# Designing a Minibinder Against an *Escherichia* Family 2 Glycosyl Transferase

Target, glycosyl transferase family 2 from *Escherichia* (possibly one domain of it): MSNNYYIVCLVVIYKEKIFASGTIRSLLHSFSELKDTNKKILVKLWDNSPDSQSSTDLNRLKELFLQNDILLSYQHQKNNYPLSIVYNHFFQEFIHQARFLMLLDQDSIFGPEYFQEFYNAEKRSNVDLFLPKIMHKGRIISPTKIYYAKGFYYKEIASGFISSKKLGAINSGMIISSKYLIRTRFSYDIRLGNYCTDDFFMKKFRENKGIAYILDYSFDHDLTLSTLNDNSDSLRRRYEEMIKGKRLVYSNNIFEMIFIRLYIILNRCYISLKYKDLKYLKGFYE

Starting binder, a minibinder of 83 residues: MKFSDFSEEEKAALKSEENGDKALDKMVFKYFEAHGIDVSSAKSDDFDNYDPEDDKAVASQLSPDFLSELFADFDSFIPELFK

Predicted complex (target, then binder):
């Protein structure tokens, strides 16, 4: 009872120093500006890097958060676990200890207004999912409209309640009610690797007729699939992982299954031509 | 009707990376109509009025045999399109 958190914020780190993380700096700044001592907050760092962060850096970060009564938990997993497994562990650990669970990447930039808008919005009853507006190069990239198993961008979107029927979103910045996760017994399909966890969550959210609220807050996020490696084999492996995820997510609705399968066939042709690599076609008939 | 029977203009639209998805959607609904499937309940491009429940009436007409033929036809069509 006394150890229940208001919100636990998961930040997943890969090959980045904690003080170089835009998300960690944004959390430090946001919580230093907000002075609501009635909210017990934990930041959970899941570090998928080969090497852990230095104990000096971790102790300093813990001290900085503690100045504003924010607790820090750090977990290092040198095996770079897929997001599906990371998110399932996070939910299992905190679903009975927190009212809200928040998913964050490592490189977002936001301010205290994000949490202020969430605090104002969560006073409304029955909200299962709170979504910010995520921007990339001046475009709203989340939330999205779902049309025949495909996501399309809004030119503009109002804050407030929104129907889940056509709702898509990316993982970054989702704030999920623990009551929703308990009620639906939601868990990610662990056959999903690092891709399509957001598609999976949102498809289940639509099926469960969840109640969503769009926060009156937007921030920039660089959703690059850009890789720093030049290895074409690595790029093809990531592509195949994404395709496998798409098939898993859209396999139970015959209409979506038709369109996603046809879309994949066509996309393999585009990618093969774009990268001049016929090996993208080899998974075509399997 | 086969996918290879579509006009050269429709096929060309399918090759556009930017617009190929929309061209594919239109082509698939025309393919359904040509095979006697009533698609009138599915809203075309009316994105604001789209309701996934409207797809159920179309989906109920799609037999396993029809789907098998559709995928086989499309598989054989694509190499000709991107030759």
């Amino acid at each position: 009872m006394s150890n229940n958190y208001y919100i636990v914020c998961l930040v997943v780190i890969y090959k980045e120093k904690i003080f170089a993380s835009g998300t960690i700096r944004s959390l430090l700044h946001s919580f230093s500006e907000l002075k609501d001592t009635n909210k017990k907050i934990l930041v959970k760092l899941w570090d998928n890097s080969p090497d852990s962060q230095s104990s000096t850096d971790l102790n300093r970060l813990k001290e900085l958060f503690l100045q504003n009564d924010i607790l820090l938990s750090y977990q290092h997993q040198k095996n770079n676990y897929p997001l599906s497994i990371v998110y399932n562990h996070f939910f299992q650990e905190f679903i009975h200890q927190a009212r809200f669970l928040m998913l964050l990447d490592q490189d977002s930039i936001f301010g205290p207004e994000y949490f202020q808008e969430f605090y104002n919005a969560e006073k409304r009853s029955n909200v299962d999912l709170f979504l910010p507006k995520i921007m990339h190069k001046g475009r709203i990239i989340s939330p999205t409209k779902i049309y025949y198993a495909k996501g399309f961008y809004y030119k503009e979107i109002a804050s407030g309640f929104i129907s889940s029927k056509k709702l898509g979103a990316i993982n970054s910045g989702m704030i999920i009610s623990s009551k929703y996760l308990i009620r639906t017994r939601f868990s990610y399909d662990i056959r999903l690797g690092n891709y399509c966890t957001d598609d999976f969550f949102m498809k289940k959210f639509r099926e469960n007729k969840g109640i969503a609220y769009i926060l009156d807050y937007s921030f920039d996020h660089d959703l690059t699939l850009s890789t720093l490696n030049d290895n074409s084999d690595s790029l093809r492996r990531r592509y195949e992982e994404m395709i496998k995820g798409k098939r898993l997510v859209y396999s139970n609705n015959i209409f979506e299954m038709i369109f996603i399968r046809l879309y994949i066939i066509l996309n393999r042709c585009y990618i093969s031509l774009k990268y001049k690599d016929l090996k993208y076609l080899k998974g075509f008939y399997e | 009707m086969k996918f290879s029977d579509f006009s050269e203009e429709e096929k060309a639209a399918l090759k556009s990376e930017e617009n190929g998805d929309k061209a594919l959607d239109k082509m698939v609904f025309k393919y359904f109509e040509a095979h006697g499937i009533d698609v009138s309940s599915a809203k075309s491009d009316d994105f604001d009025n789209y309701d996934p429940e409207d797809d159920k009436a179309v989906a109920s007409q799609l037999s396993p045999d029809f789907l098998s033929e559709l995928f086989a036809d499309f598989d054989s069509f694509i190499p000709e399109l991107f030759k």

## The site

Family 2 glycosyl transferases move sugars from activated donors onto acceptor molecules. Every structure and every outcome below comes from computation; nothing here has been measured at the bench.

The target offers two kinds of surface. One is greasy: a helical stretch with Ile254, Phe255, Ile258, Phe259, Leu262, Tyr263, Leu266 and Tyr270. The other is polar and largely positive: a strand and loop region running from Ile146 to Lys150, with Lys165, Lys166, Lys203, Arg206 and Lys209 nearby.

In the starting model, binder helices 2 and 4 lie against the greasy stretch, led by Leu24, Val28, Phe29, Leu67, Phe71, Phe74 and Phe82. The binder's loop from Lys43 to Asp51, rich in acidic residues, faces the strand and the lysines. Each round below makes one or two swaps in the parent sequence, the best design so far, and compares the result with it.

## Round 1: D45E

The swap D45E, in the acidic loop, ranks about level with the parent sequence, which stays unchanged. In the parent, the backbone of binder Asp45 hydrogen-bonds to target Tyr147. With Glu45 that bond is missing from the model, while binder Leu62 gains a contact with target Phe255. Aspartate and glutamate carry the same negative charge, which probably explains why so little changes.

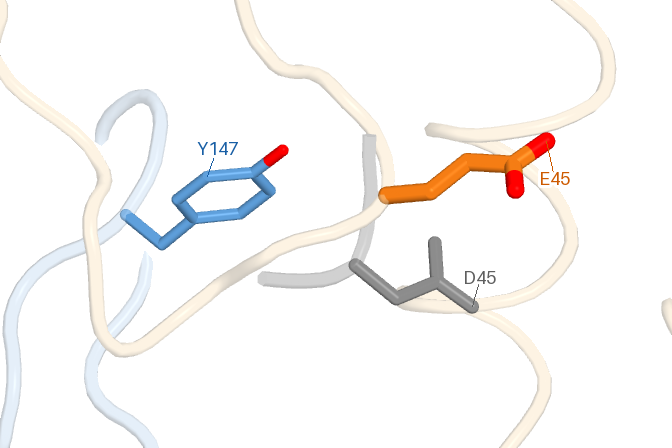
Close-up of D45E beside target Tyr147, with the old side chain in gray, the new one in orange and the target residue in blue. Each close-up shows one of several predicted models, with close polar atoms joined by dashes; the text counts only contacts that most of the models share.

## Round 2: D21Q and A59L

This round pairs D21Q, in helix 2, with A59L, in helix 3. The pair ranks far worse, and the parent sequence stays. Before the swaps, binder Asp21 lies against target Lys150 and Tyr263, and its backbone hydrogen-bonds to Lys150; binder Ala59 is a small side chain against target Phe255. The variant's predicted placement is too uncertain to show what replaces these contacts. Leucine is much bulkier than alanine and may crowd its surroundings, but the two swaps are never separated, so neither can be blamed.

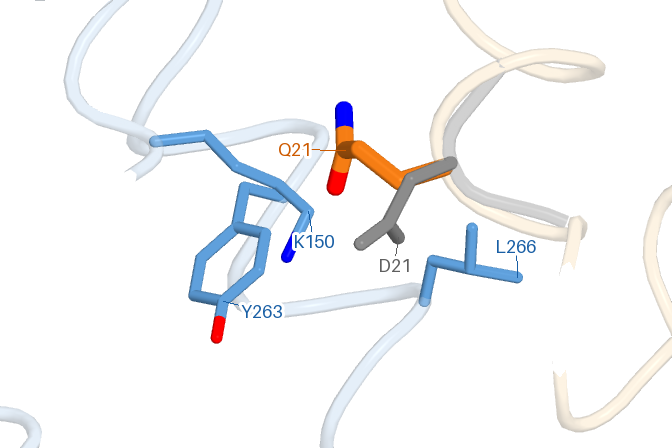
Close-up of D21Q, with target Lys150, Tyr263 and Leu266.

## Round 3: K15Y and D75P

K15Y, in helix 1, is joined by D75P, in helix 4. Together they bring a large predicted loss, so the parent sequence carries on. Binder Lys15 has only a slight contact with target Tyr270, and binder Asp75 rests against target Tyr285. The model of the variant is not reliable enough to read new contacts. Proline is a poor fit inside most helices, so D75P may disturb helix 4 itself, though the pairing leaves K15Y under suspicion too.

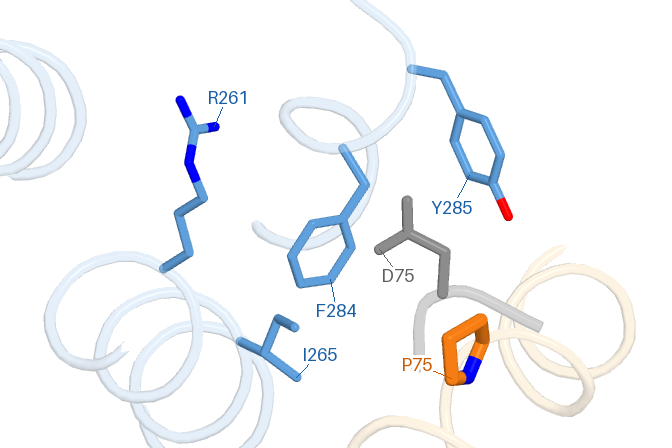
Close-up of D75P, with target Arg261, Ile265, Phe284 and Tyr285.

## Round 4: V28H

V28H, a single swap in helix 2, ranks far worse than the parent sequence and is dropped. Binder residue 28 touches target Phe259 both as valine and as histidine, so the direct contact survives. Around it, binder Phe29 loses Phe259, Leu70 loses target Leu262, and the backbone of Phe47 loses its hydrogen bond to target Lys166; only Leu24 gains, reaching Phe259. A likely reason is polarity: histidine is a less comfortable neighbor than valine for a greasy surface.

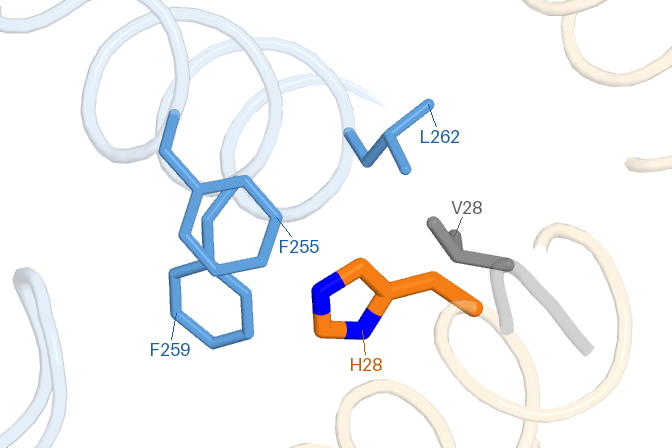
Close-up of V28H, with target Phe259, Phe255 and Leu262.

## Round 5: Y50D

Y50D, in the acidic loop, is expected to help: it ranks better and becomes the new parent sequence. The contacts alone would not suggest this. Binder Tyr50 lies against target Tyr147, Tyr148 and Lys166, whereas Asp50 makes only light contact with Lys165 and Lys166. Nearby, the backbone of binder Asp48 loses a hydrogen bond to Lys166, and Asp51 loses its salt bridge with Lys165. One plausible inference is that another negative charge suits this lysine-rich neighborhood, even without a close partner in the model.

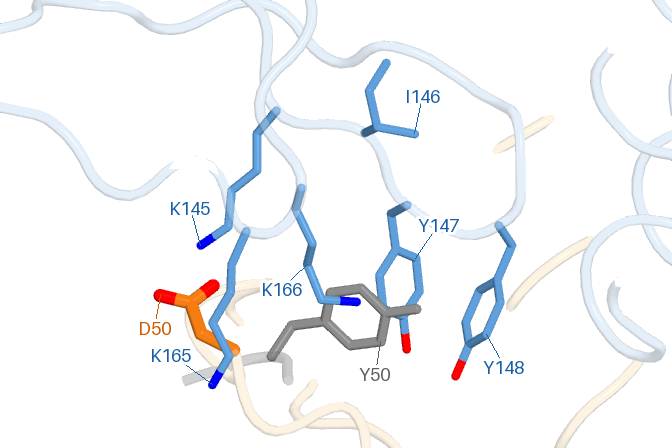
Close-up of Y50D, with target Lys145, Ile146, Tyr147, Tyr148, Lys165 and Lys166.

## Round 6: A42G

Taking a single methyl group off the loop before helix 3, A42G brings a large predicted loss, and the parent sequence keeps Ala42. The direct contacts are slight either way: binder Ala42 brushes target Tyr148, and Gly42 brushes Tyr147. Elsewhere, binder Phe74 gains target Leu266 while Phe29 loses Phe259. These changes do not account for so large a drop. Glycine is more flexible than alanine, so a looser loop is a possible cause.

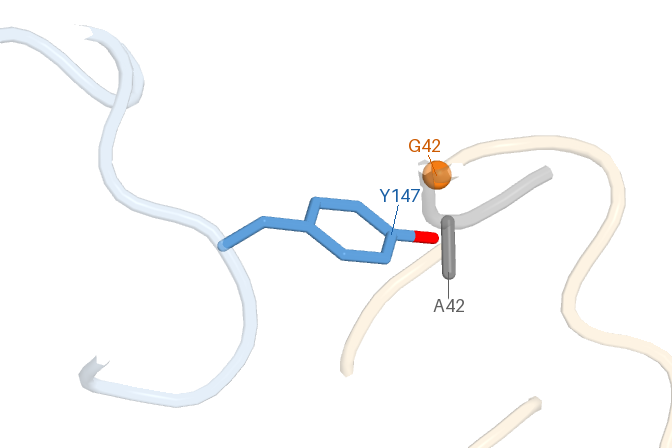
Close-up of A42G near target Tyr147, with the old binder laid onto the new pose.

## Round 7: L14I and L24I

Two leucines become isoleucines here, L14I in helix 1 and L24I in helix 2, and the pair ranks about the same as the parent sequence, which is kept. Binder residue 14 keeps its backbone hydrogen bond to target Tyr270 but loses contact with Leu266. Residue 24 keeps Tyr263 and Leu266 but gives up Leu262. Other contacts shift in both directions: binder Asp25 and Asn49 gain Tyr148, while Asp55 loses Phe255 and Leu70 loses Leu262. Leucine and isoleucine are alike in size and greasiness, which fits the even result.

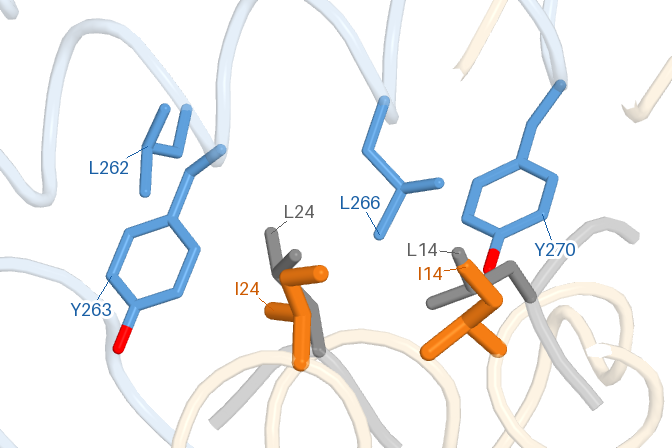
Close-up of L14I and L24I, with target Leu262, Tyr263, Leu266 and Tyr270.

## Round 8: P79L

P79L, near the end of helix 4, makes no real difference to the ranking, and the parent sequence stays. Binder Pro79 only grazes target Tyr285, while Leu79 settles against Phe284. Its neighbor Ile78 also picks up target Leu266 and Cys269. These extra greasy contacts earn no predicted gain, and the model does not show why. It is a useful reminder that a longer list of contacts need not mean a better design.

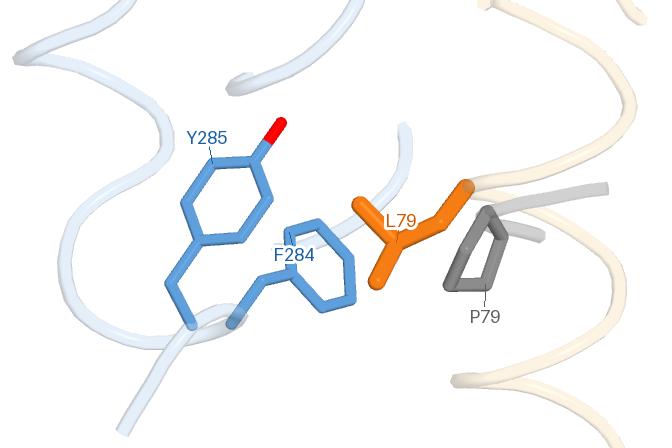
Close-up of P79L, with target Phe284 and Tyr285.

## Round 9: N49Q

N49Q, in the acidic loop, ranks better, and the parent sequence now carries Gln49 as well as Asp50. Binder Asn49 has no lasting contact with the target. The side chain of Gln49 hydrogen-bonds to the backbone of target Tyr148 and also lies against that residue. Binder Asp25 gains Tyr148 too, while Asp55 trades Phe255 for Asn253. Glutamine has the same amide group as asparagine on a longer side chain, so added reach is the likely benefit.

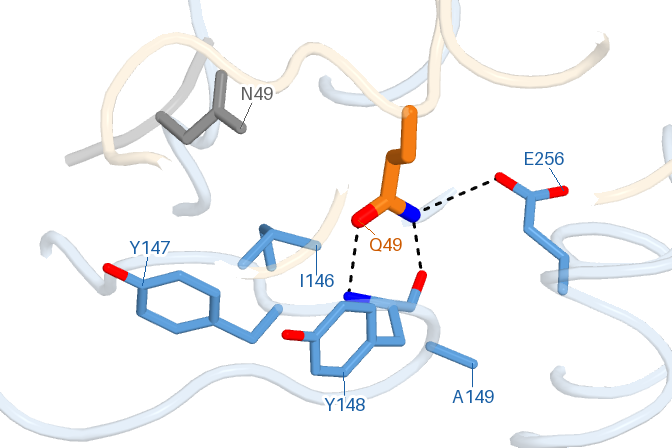
Close-up of N49Q, with target Ile146, Tyr147, Tyr148, Ala149 and Glu256 and the old binder laid onto the new pose.

## Round 10: D55Q and L70F

D55Q, in helix 3, comes with L70F, in helix 4. The combination ranks level with the parent sequence, which does not change. Binder Asp55 rests against target Asn253; Gln55 does so too, adding a hydrogen bond to Asn253 and contact with Phe255. Phe70 keeps target Leu262 and adds Ile258, and binder Leu67 gains Ile254. The contacts look richer, yet no gain is predicted, and they do not explain why. One swap could be masking the other.

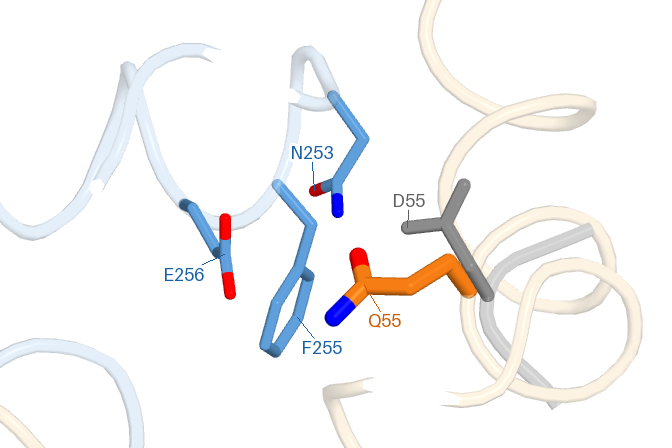
Close-up of D55Q, with target Asn253, Phe255 and Glu256.

## Round 11: D21Y and D55Q

D55Q appears again, this time beside D21Y in helix 2. The pair ranks better, and both swaps enter the parent sequence. Binder Asp21 had a salt bridge with target Lys150 and contact with Tyr263. Tyr21 gives up the salt bridge but still lies against both residues, reaches Leu266 and Tyr270 as well, and hydrogen-bonds to Asn267. Gln55 hydrogen-bonds to Asn253 and Glu256. Nearby, binder Asp48 gains a salt bridge with Lys209. Tyrosine's large aromatic ring, with its polar hydroxyl, plausibly suits this mixed pocket, but the round does not divide the credit between the two swaps.

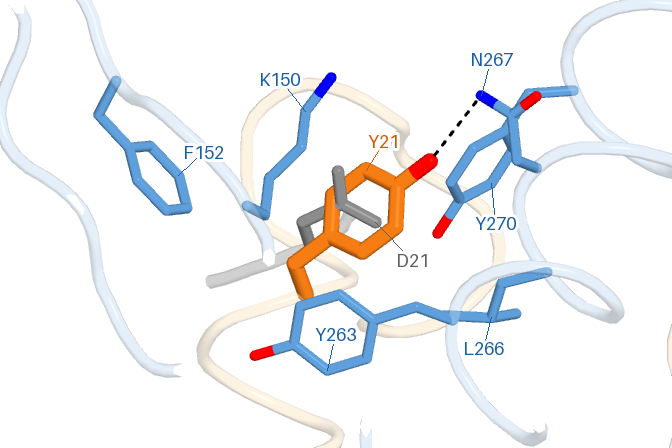
Close-up of D21Y, with target Lys150, Phe152, Tyr263, Leu266, Asn267 and Tyr270.

## Round 12: F29A

F29A, in the middle of helix 2, is expected to hurt: it ranks worse, and the parent sequence keeps Phe29. That phenylalanine touches target Tyr148, Phe255 and Phe259, and Ala29 holds none of them. Losses spread to neighbors, as binder Leu24 loses contact with Tyr263, Asp25 loses a hydrogen bond to the same residue, and Gln49 loses one to the backbone of Ile146. The simplest inference is that alanine is too small to cover this aromatic patch.

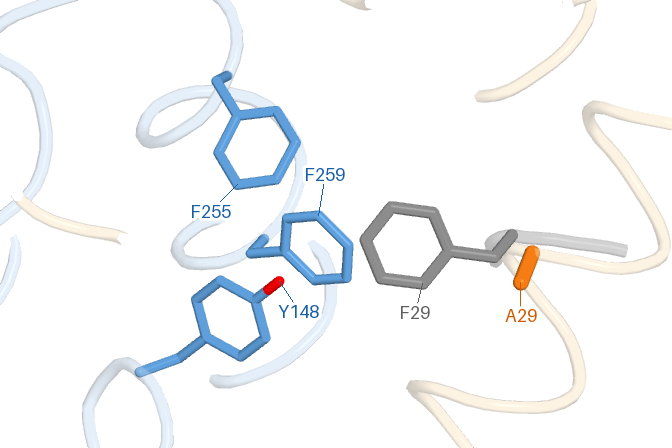
Close-up of F29A, with target Tyr148, Phe255 and Phe259.

## Round 13: Q55Y and L70I

With Q55Y in helix 3 and L70I in helix 4, the ranking barely moves, and the parent sequence stands. Binder Gln55 hydrogen-bonds to target Asn253 and Glu256 and also touches Phe255; Tyr55 keeps only contact with Asn253. Residue 70 meets Leu262 as either leucine or isoleucine. Binder Phe32 and Leu62 gain Phe255, while Gln49 loses Tyr147 and its hydrogen bond to the backbone of Ile146. The gains at Phe255 may offset the losses, but the contacts do not settle it.

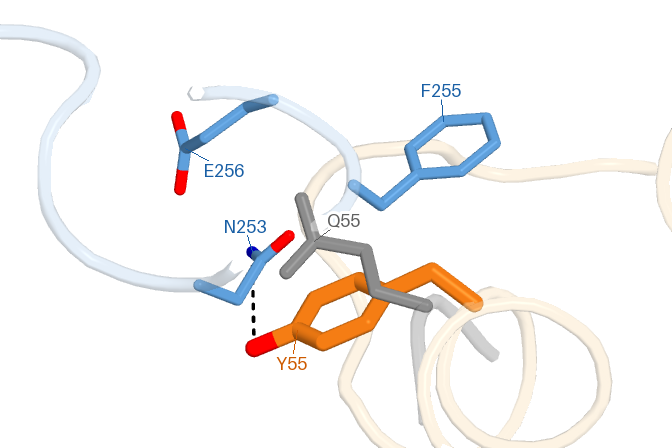
Close-up of Q55Y, with target Asn253, Phe255 and Glu256.

## Round 14: F47I and L62T

F47I and L62T both fall in loops, on either side of helix 3. The pair ranks far worse, and the parent sequence is retained. Before the swaps, binder Phe47 lies against target Phe255, and Leu62 against Ile254. The variant's modelled placement is too doubtful to compare contact by contact. Threonine is smaller and more polar than leucine, and isoleucine lacks phenylalanine's ring, so a weaker greasy contact is a fair guess; which swap matters more remains open.

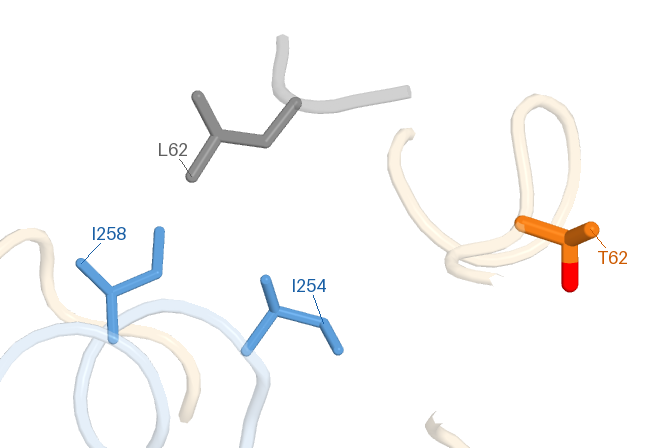
Close-up of L62T, with target Ile254 and Ile258 and the variant laid onto the earlier design's pose.

## Round 15: D51N and F74L

D51N, in the acidic loop, and F74L, in helix 4, together rank worse, so neither is kept. Binder Asp51 forms a salt bridge with target Lys209, while Asn51 makes no lasting contact. Phe74 spans Leu262 and Ile265; Leu74 holds only Leu262. Asparagine has no charge to offer a lysine, and leucine is smaller than phenylalanine, so either swap could contribute to the predicted loss.

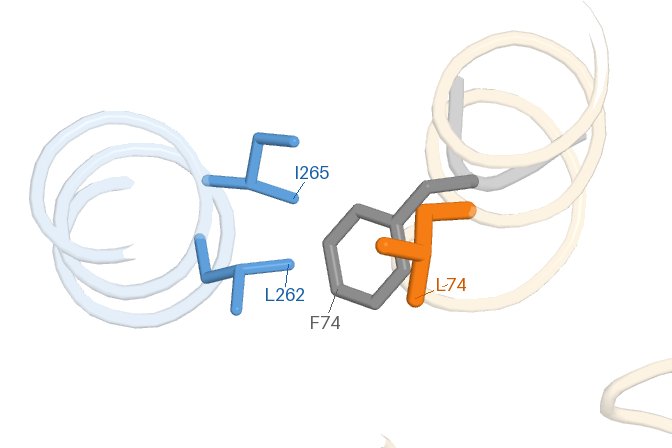
Close-up of F74L, with target Leu262 and Ile265.

## Round 16: F29I and Q49F

F29I, in helix 2, and Q49F, in the acidic loop, bring a predicted loss, and the parent sequence is unchanged. Ile29 keeps only a faint contact with target Phe259. Phe49 turns to Phe255 and Phe259, giving up the hydrogen bonds that Gln49 makes to the backbone of Ile146 and Tyr148. Salt bridges from binder Asp48 and Asp51 to Lys209, and from Asp50 to Lys203, also vanish. Together with F29A, this suggests that position 29 wants an aromatic ring, though the share due to Q49F is unknown.

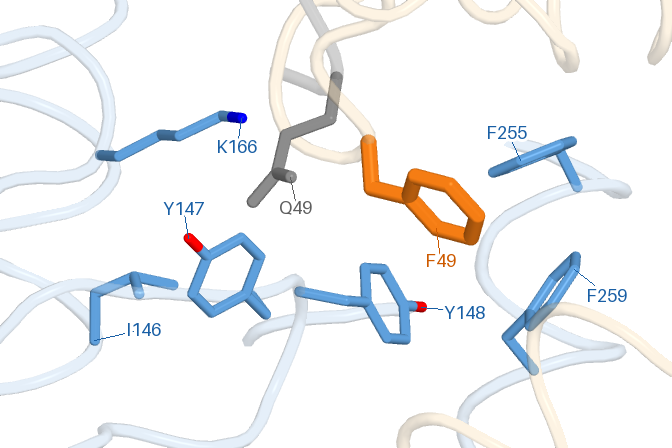
Close-up of Q49F, with target Ile146, Tyr147, Tyr148, Lys166, Phe255 and Phe259.

## The best design

The best design is the parent sequence from round 11, which carries Y50D, N49Q, D21Y and D55Q. It ranks far better than the starting binder, and its modelled interface is confident.

Final binder: MKFSDFSEEEKAALKSEENGYKALDKMVFKYFEAHGIDVSSAKSDDFDQDDPEDQKAVASQLSPDFLSELFADFDSFIPELFK

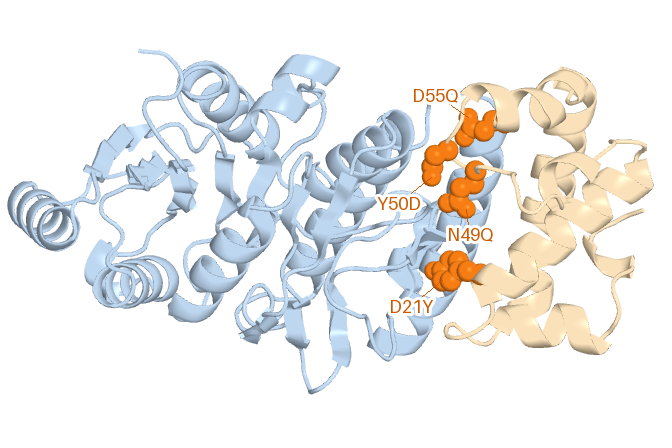
The whole final complex, with the target in pale blue, the binder in pale orange and the side chains that differ from the start as orange spheres.

## What this target wants from a binder

The predictions favor a binder that treats the two surfaces differently. Against the greasy helical stretch, they favor a large aromatic at position 29, since alanine alone and isoleucine in a pair both rank worse. Position 28 favors valine over histidine. Leucine and isoleucine look interchangeable at 14 and 24 when swapped together. Phe47, Leu62 and Phe74 are best left alone, although their swaps were tested only in pairs.

Facing the lysines and arginine, the predictions favor acidic side chains. Asp50 ranks better than tyrosine, and in the final model it pairs with Lys203 and Arg206. Asp48 and Asp51 both pair with Lys209, though the case for Asp51 rests on a paired swap. At 45, either acid serves.

Between these surfaces, reach and hydrogen bonding seem to matter. Gln49 ranks better than asparagine, grasping the strand's backbone. Tyr21 belongs to a winning pair, so an acid is not essential beside Lys150. Position 55 is more forgiving: glutamine is in the best design, but its own contribution is unproven.

What to avoid is a polar ring at 28, a small side chain at 29 and glycine at 42. Proline at 75 and added bulk at 59 are also suspect, each having appeared only in a pair that ranked far worse.